The C-terminal domain of a TonB protein presents a mixed surface to a binder. Aromatic and aliphatic side chains from a helix, several strands and the neighbouring loops form a broad greasy patch, while a serine, a lysine and the exposed backbone of an edge region add polar groups that prefer a partner to being buried alone. A binder must therefore cover the greasy area with well-fitted nonpolar groups without neglecting the polar ones. The target here came from Chitinophaga, and the binder was a 72-residue helical miniprotein. Every structure and every binding outcome below was computed from predicted models; nothing was measured, and whether any of these designs binds is unknown.

Target sequence: MCLLFFSIAGFTQDVNAYKAEYDTITKKIVNDIQFPKELRQQCKSITVSFILSYTNGIREREIIFSKNFPSALKEEFVSKVKVFDAVKWKNIFPGATKSKNFSILIPIIYYFDDSCREKMTSVNFAETVSGGFSFDKTLTSAIYFLKPLSVSLVSWPGKALL

Starting binder sequence: MEEIRKLLEEIKKLVDEKDFEAVEKVTELITQIAQLAGKKPETVKTLLDLYFEAKNPEEYYKKGEEYIKSKQ

Predicted structure:
């Protein structure tokens, strides 16, 4: 995988600006978007996606969520969406920001560390991966796919002694 | 083209493992393919359906390559 990026054209892009921006997005999702307690107790890993759309450089207010996006998690993303206003998308997708209209699809893999004991099955695998890429809304703008973000969760929120 | 075949081969290897670590890697690889193949999120489901419907690995690779070409 790294060799493919190295071979294709990554040499002419600002790899450092890309990495810094990608890491910033990851930190915002990890630190500012709180995974709901009731979903943690389910101990079920899930891949979800959301789409941010831009017209003339301005983020549209509507966030488009994948069909499998849990309602409590949607609420958290809607309430915190301003954290993405500082993202410089030109550092990730320079071609996208040249367009009047573009959209960024942001996949997030929420996985539970060894605290979850269920084994993955073929059915669970397919649903886990493909479920995060199904949408009710027809998407007409150019869509750019962010590299999936991974967020590690524990089913038992850390509990301080006393 | 050869790049696409290698990506499909890696996806098959990872899906065969059926392990959560493979979920992360498969999602990343399929997202790369979707970016190359017309930037449609439904490409993810289509490629996974082809994997599970194919009678053998060569059928999966052939149909996957044909699908991706048709979207470029």
């Amino acid at each position: 995988m790294c060799l493919l990026f190295f071979s294709i054209a990554g040499f002419t892009q600002d790899v450092n600006a890309y990495k810094a921006e990608y890491d910033t997005i990851t930190k915002k999702i990890v630190n500012d978007i709180q995974f709901p307690k009731e979903l943690r107790q389910q101990c079920k890993s899930i891949t979800v996606s959301f789409i941010l759309s831009y017209t003339n450089g301005i983020r549209e207010r509507e966030i488009i969520f994948s069909k499998n996006f849990p309602s409590a998690l949607k609420e958290e993303f809607v309430s915190k969406v301003k954290v993405f206003d500082a993202v410089k998308w030109k550092n990730i997708f320079p071609g996208a920001t040249k367009s009047k209209n573009f959209s960024i699809l942001i996949p997030i893999i929420y996985y539970f560390d060894d605290s979850c004991r269920e084994k993955m099955t073929s059915v669970n695998f397919a649903e886990t991966v493909s479920g995060g890429f199904s949408f009710d809304k027809t998407l007409t703008s150019a869509i750019y796919f962010l590299k999936p973000l991974s967020v590690s969760l524990v089913s038992w929120p850390g509990k301080a002694l006393l | 083209m050869e790049e696409i075949r290698k990506l499909l081969e890696e996806i098959k290897k990872l899906v065969d493992e059926k392990d959560f670590e493979a979920v992360e890697k498969v999602t990343e690889l399929i997202t790369q393919i979707a970016q190359l193949a017309g930037k449609k999120p439904e490409t993810v489901k289509t490629l996974l359906d082809l994997y599970f419907e194919a009678k053998n690995p060569e059928e999966y690779y052939k149909k996957g390559e044909e699908y991706i070409k048709s979207k470029q």

In the starting model, binder helix 2 lay across the target through F20, A22, V23, E24, V26, T27, E28, T31, A34 and Q35, meeting target residues that included I109, Y111, F125, V129 and F145. Binder helix 3 added P41, V44, K45, L48 and F52, which reached the target's F133, V129, S130 and A126, among others. This design was the first template.

The first mutant carried E17Q/L36K. E17 sat in the loop before helix 2 and L36 near the end of that helix, and neither had a lasting contact with the target. The mutant was expected to be a stronger binder than the starting design, and it became the template. Neither new side chain touched the target, and binder F20 lost its contact with target I109. The contacts therefore do not explain the gain, which cannot be assigned to either substitution.

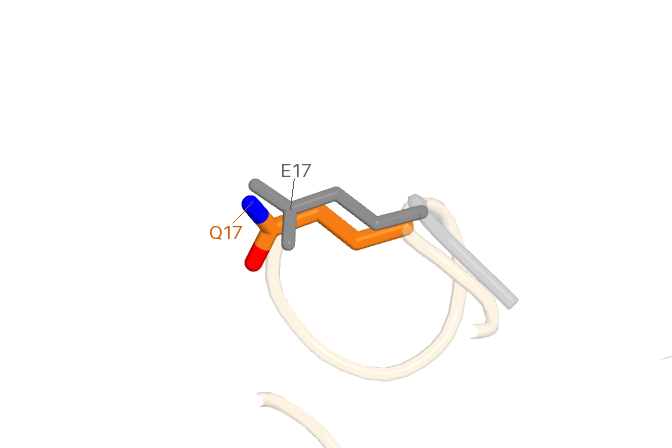
Close-up of E17Q, with the old side chain in gray and the new one in orange; no target residue, which would be blue, is close enough to be drawn. The close-ups each come from a single predicted structure, whose polar contacts are dashed; the text counts only contacts that most of the models share.

The next mutant combined A34F/P41A. Binder A34, on helix 2, rested on target F145; P41, at the start of helix 3, contacted target L105, F133, F135, L139 and F145. The pair was predicted to destabilize the complex strongly, and the template was kept. The model did not settle on a reliable placement for either new residue. A bulky ring at 34 may have crowded the interface while alanine at 41 gave up nonpolar surface, but the two effects were not separated.

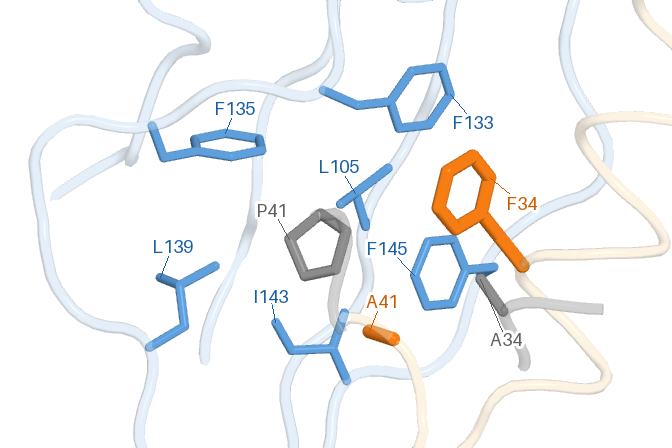
Close-up of P41A and A34F laid onto the earlier design's pose, with target L105, F133, F135, L139, I143 and F145.

F20L/E24D/A34E altered three positions on helix 2. In the template, F20 touched target S45, Y111, R117 and M120; E24 lay against I109 and hydrogen-bonded to S150; A34 met F145. Predicted affinity decreased greatly, so the template stood. None of the three had a dependable modelled position afterwards. Placing a charged glutamate beside aromatic F145 is one plausible cause, though the loss belongs to the set as a whole.

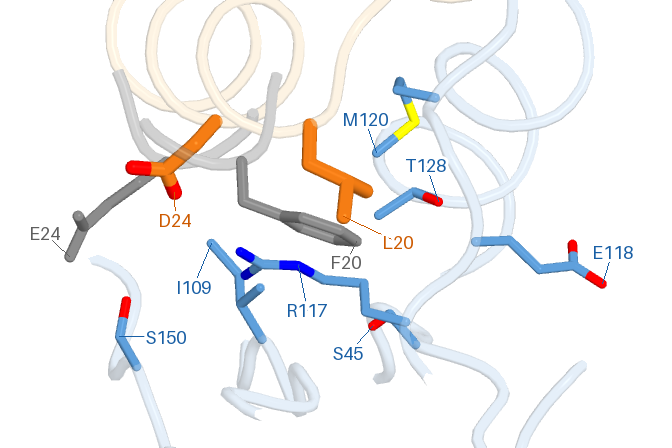
Close-up of F20L and E24D laid onto the earlier design's pose, with target S45, I109, R117, E118, M120, T128 and S150.

F20L was then made alone, replacing the same aromatic residue with its contacts to target S45, Y111, R117 and M120. It was computed to be unfavorable, and the template did not change. L20 still met Y111 and R117 but no longer S45 or M120, and binder A22, V23 and P41 each lost a contact elsewhere. The smaller, non-aromatic side chain probably covered less of this surface.

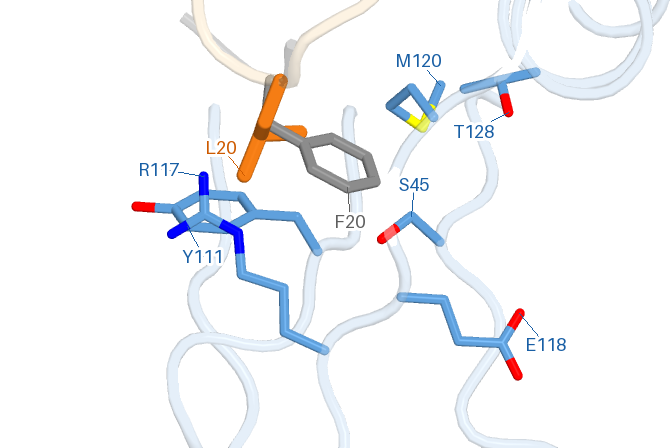
Close-up of F20L, with target S45, Y111, R117, E118, M120 and T128.

E28D shortened an acidic side chain on helix 2 that lay along target K147 and P148. Its predicted affinity was essentially unchanged, and the template was retained. D28 kept both contacts, although binder F20 lost R117. Both residues carry a negative charge suited to the lysine, which may be why the shorter one served about as well.

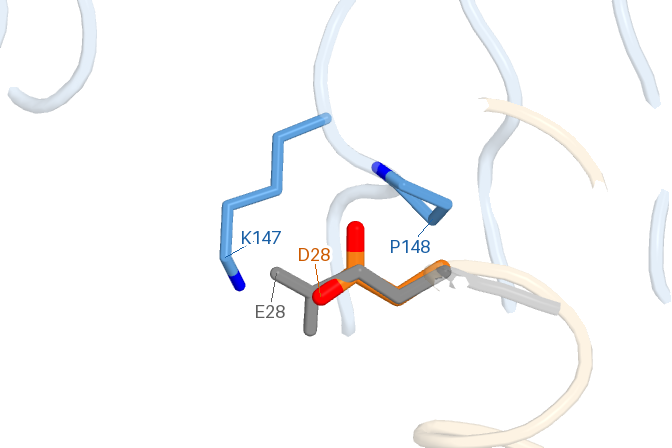
Close-up of E28D, with target K147 and P148.

V23A/E24N/Q35V changed three more helix 2 positions. V23 touched target F125, T128 and V129; E24 contacted I109 and hydrogen-bonded to S150; Q35 rested on Y144 and F145, and its side chain hydrogen-bonded to the backbone of F145. The mutant was expected to be a much weaker binder, so it was not carried forward. No trustworthy arrangement emerged for the new residues. Valine at 35 cannot make the side-chain hydrogen bond that glutamine made, and alanine at 23 offers less nonpolar surface; either could have contributed.

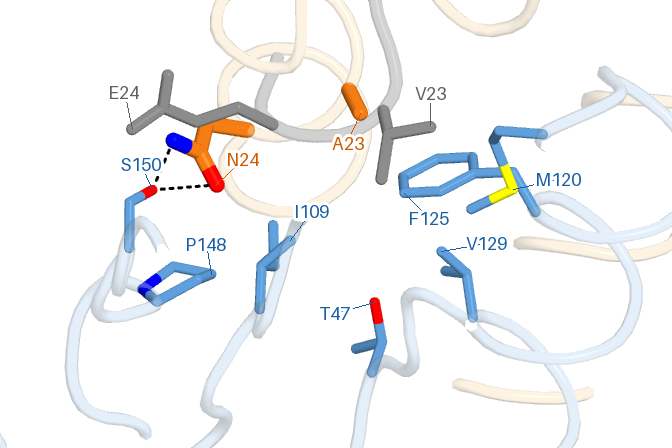
Close-up of V23A and E24N, with target T47, I109, M120, F125, V129, P148 and S150.

P41N tested the first residues of helix 3 by a single substitution. P41 contacted target L105, F133, F135, L139 and F145. The change was predicted to destabilize the complex, and the template remained in place. N41 had no confidently modelled contacts. A polar amide is likely a poor match for so nonpolar a pocket.

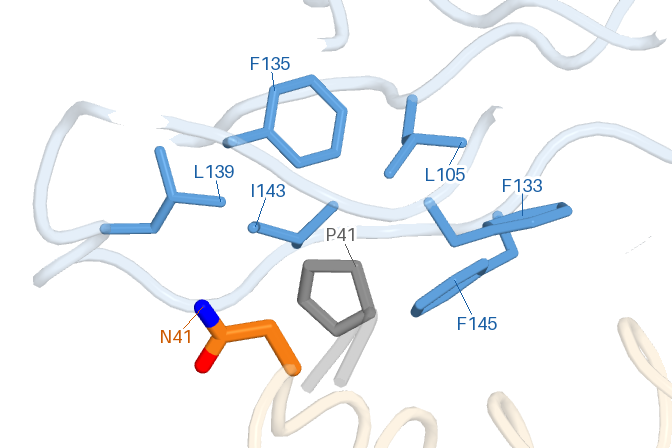
Close-up of P41N laid onto the earlier design's pose, with target L105, F133, F135, L139, I143 and F145.

F52W enlarged an aromatic residue on helix 3 that touched target S122 and A126. The mutant was expected to be a weaker binder, and the template was kept. W52 contacted F125 and A126, while binder K18 lost S122, P41 lost F133, and K45 exchanged S130 for S134. The larger ring may have fitted less comfortably and disturbed its neighbours.

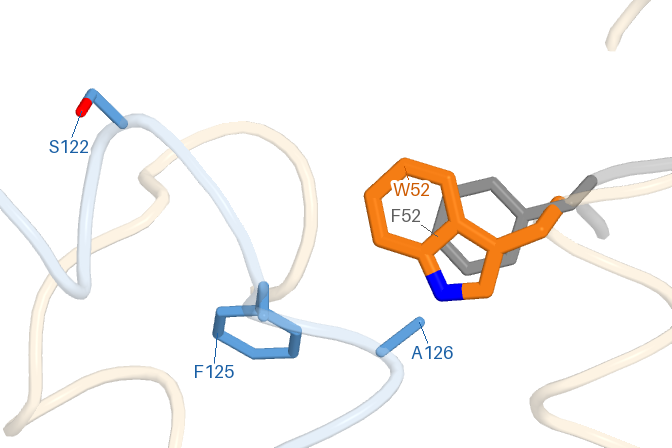
Close-up of F52W, with target S122, F125 and A126.

D16N/K39G changed two loop positions. D16 had no lasting target contact, and K39 only grazed target A142, I143, Y144 and F145. Predicted affinity increased, and this mutant became the template. N16 still touched nothing, but G39 formed a backbone-to-backbone hydrogen bond with target I143, the side chain of Q35 gained one to the backbone of the same residue, and E24 made closer contact with S150. Removing the lysine side chain may have let the loop come nearer, although D16N was not tested separately.

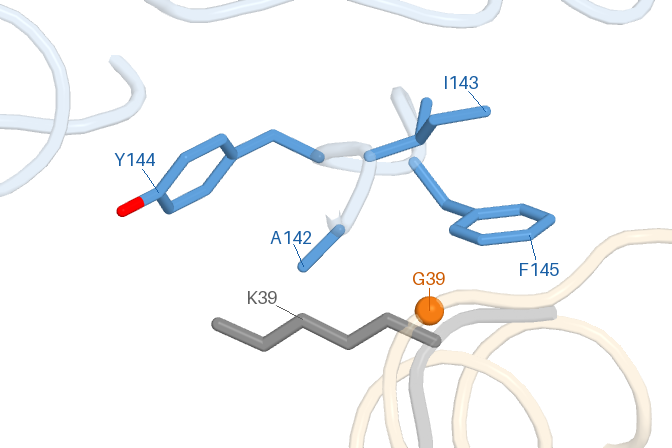
Close-up of K39G, with target A142, I143, Y144 and F145.

K18Y/V44F came next. K18, in the loop before helix 2, touched target M120 and hydrogen-bonded to S122; V44, on helix 3, lay against F133. The pair was computed to be highly unfavorable, leaving the template as it was. Neither aromatic residue was placed with confidence. Both are larger than the residues they replaced, so crowding is possible, but the data do not show at which position.

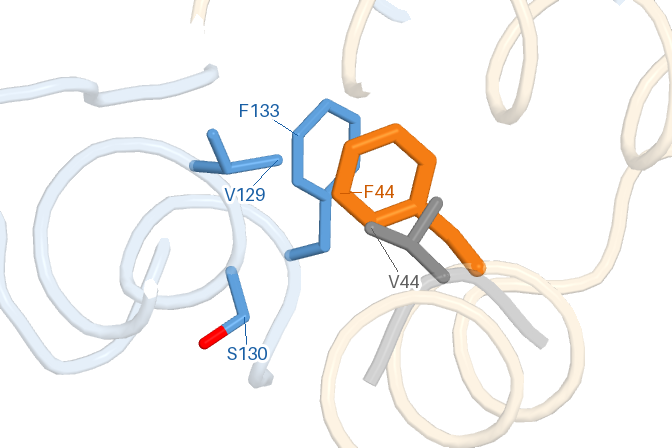
Close-up of V44F laid onto the earlier design's pose, with target V129, S130 and F133.

E24S/V26F/A34I returned to helix 2. E24 contacted target I109 and S150 and hydrogen-bonded to the latter; V26 rested on F125 and V129; A34 met F145. The mutant was predicted to destabilize the complex severely and was set aside. The model gave no dependable contacts for the substituted residues. Serine is too short to reach as far as glutamate, while the other two changes added bulk, and the result does not distinguish among them.

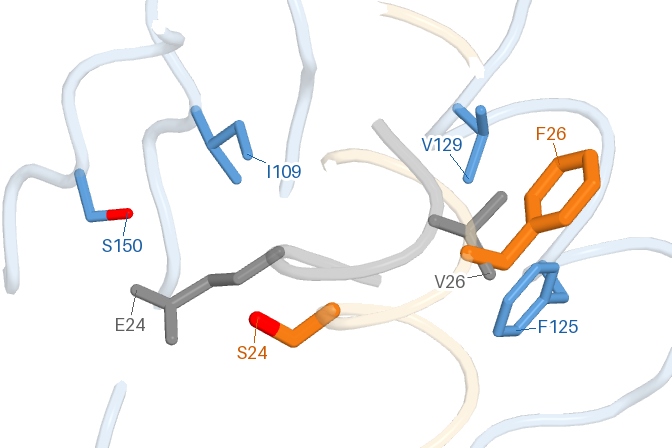
Close-up of E24S and V26F laid onto the earlier design's pose, with target I109, F125, V129 and S150.

V44K/L48V affected two neighbouring contacts on helix 3: V44 with target F133, and L48 with V129 and S130. Predicted affinity fell sharply, and the template held. Neither replacement had a reliable position in the model. A charged lysine facing an aromatic ring is the likelier liability, though the smaller valine at 48 was never tested by itself.

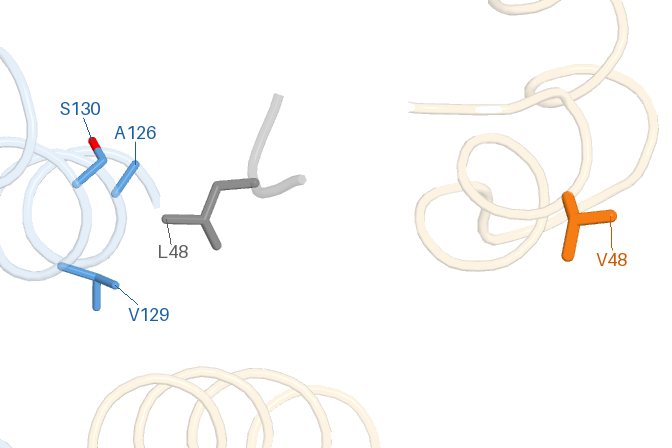
Close-up of L48V laid onto the earlier design's pose, with target A126, V129 and S130.

K36L restored the starting design's leucine near the end of helix 2, where K36 had no steady target contact. This single substitution was expected to give a much stronger binder, and it became the template. L36 made no lasting contact either. Binder T31 gained P148, V44 gained F145 and L48 gained F133, whereas V15 and A22 lost F125 and K18 lost M120. The direct contacts do not account for the size of the gain; an indirect effect on how the helices sat is possible.

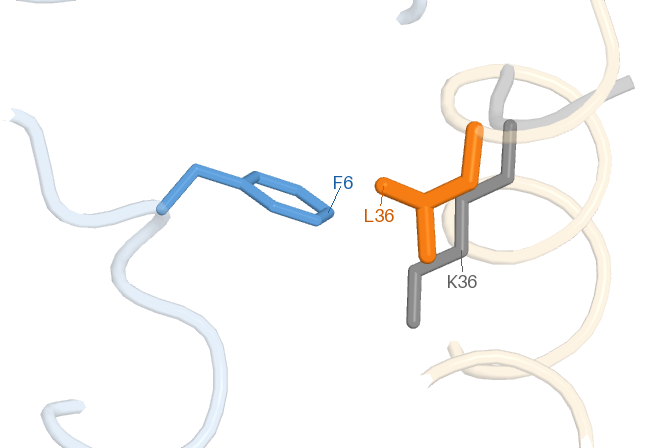
Close-up of K36L, with target F6.

E24Q/K40I replaced two residues: E24, which touched target I109 and hydrogen-bonded to S150, and K40, a loop residue that only brushed F145. The mutant was computed to be strongly unfavorable, and the template was not replaced. The binder shifted on the target. Q24 was left with only slight contact with S150, I40 moved against T140, P41 gained F145 and K45 lost S130. Losing the S150 hydrogen bond probably hurt, but either substitution could have caused the shift.

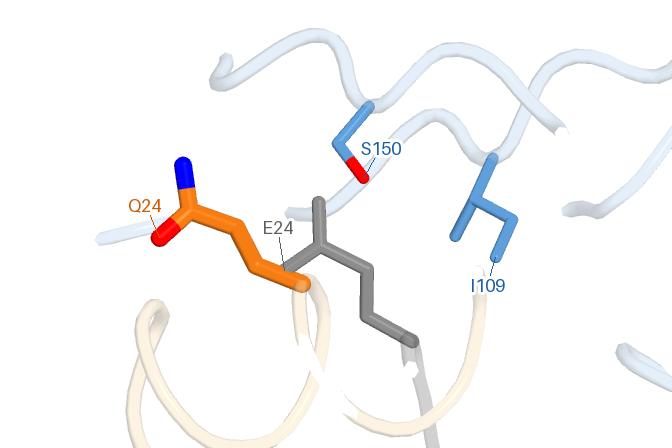
Close-up of E24Q, with target I109 and S150.

E24I/Q32W paired the same E24, with its I109 contact and S150 hydrogen bond, with Q32, a helix 2 residue that had no steady target contact. Predicted affinity decreased, and the template was retained. I24 lay against I109 and Y111, W32 touched nothing, and several contacts of neighbouring residues were exchanged. Isoleucine has no polar group to offer the serine, which may explain the loss, although the tryptophan cannot be excluded.

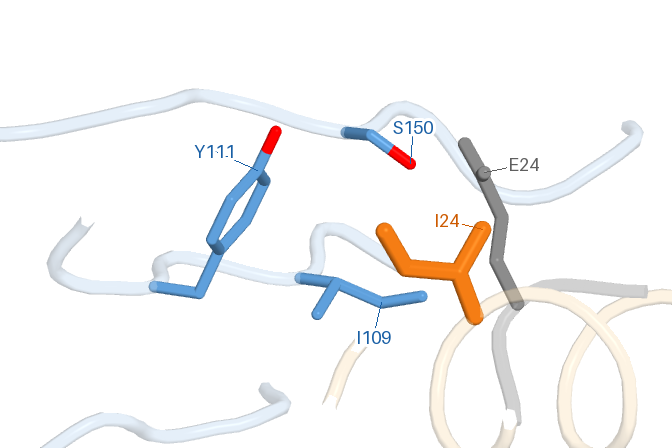
Close-up of E24I, with target I109, Y111 and S150.

V23F/E24Q/L36F made three changes on helix 2. V23 contacted target F125 and V129, E24 contacted I109 and hydrogen-bonded to S150, and L36 had no lasting contact. The mutant was predicted to stabilize the complex further, and it became the template. F23 kept F125 and V129 and added I109; Q24 kept the hydrogen bond to S150 but not the I109 contact; F36 touched nothing. Binder F20 gained F125, while Q35 lost F145 and K45 and L48 lost S130. The larger aromatic surface at 23 is a reasonable source of the gain, but the three substitutions were not separated.

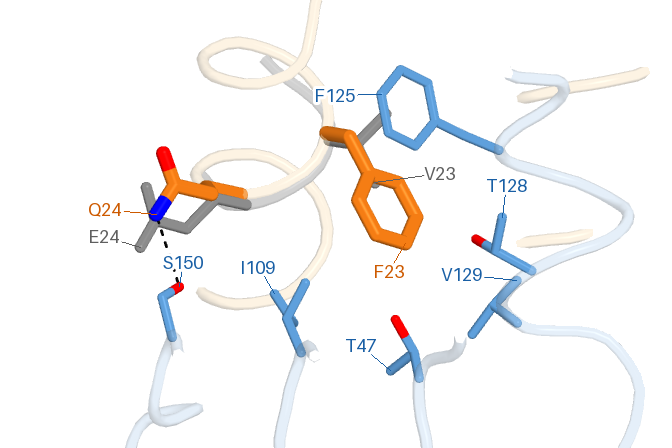
Close-up of V23F and E24Q, with target T47, I109, F125, T128, V129 and S150.

G39D/F52K altered the loop and helix 3. G39 only skimmed target I143 and F145, and F52 lay against F125 and A126. The mutant was expected to be a far weaker binder and was not adopted. D39 still just grazed A142, I143 and F145; K52 kept A126 but lost F125, and Q35 lost Y144. A charged lysine is poorly suited to this nonpolar spot, though the aspartate may share responsibility.

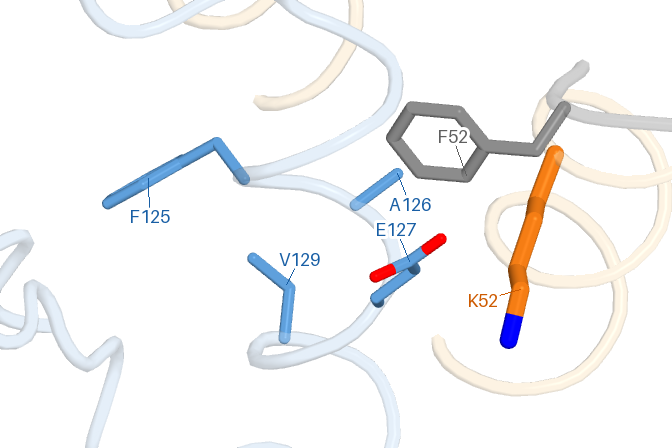
Close-up of F52K, with target F125, A126, E127 and V129.

The V23F/E24Q/L36F mutant was therefore the best design overall, with a predicted affinity far above that of the starting design. It also carried D16N, E17Q and K39G.

Final binder sequence: MEEIRKLLEEIKKLVNQKDFEAFQKVTELITQIAQFAGGKPETVKTLLDLYFEAKNPEEYYKKGEEYIKSKQ

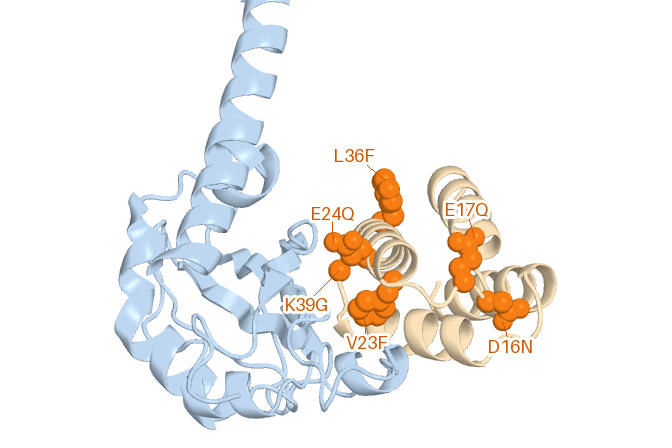
The whole final complex, with the target in pale blue, the binder in pale orange, and the side chains that differ from the start shown as orange spheres.

Taken together, the predictions favor a binder that covers the target's greasy patch with two helices and keeps a few polar contacts at its edge. On helix 2, position 20 needs an aromatic residue: phenylalanine met I109, Y111 and F125 in the final model, and leucine alone was computed to be weaker. Phenylalanine at 23 was compatible with the best result and reached I109, F125 and V129. Position 24 calls for a side chain that can hydrogen-bond to S150; glutamate did so, and glutamine did in one context but not in another. An acidic residue at 28 suits K147, with glutamate and aspartate predicted to be about equal. Glutamine at 35 paired with the backbone of I143 and F145, and its one replacement, valine, came in a much weaker combination.

On helix 3, proline at 41 fills a nonpolar pocket lined by L105, F135 and I143, and asparagine there was unfavorable by itself. Phenylalanine at 52 fits against F125 and A126; tryptophan alone was predicted to be worse, and lysine appeared in a much weaker pair. Valine at 44 and leucine at 48 supply nonpolar contacts to F133, and changes there fared badly, though only in combinations.

Small alanine at 34, beside F145, is the cautious choice, since phenylalanine, glutamate and isoleucine all appeared in much weaker mutants, never alone. Glycine at 39 allowed a backbone hydrogen bond to I143. At 36, leucine was strongly favored over lysine when tested singly, despite having no direct contact. The main things to avoid are charge or lost nonpolar surface against the aromatic patch, and extra bulk where the fit already appears close.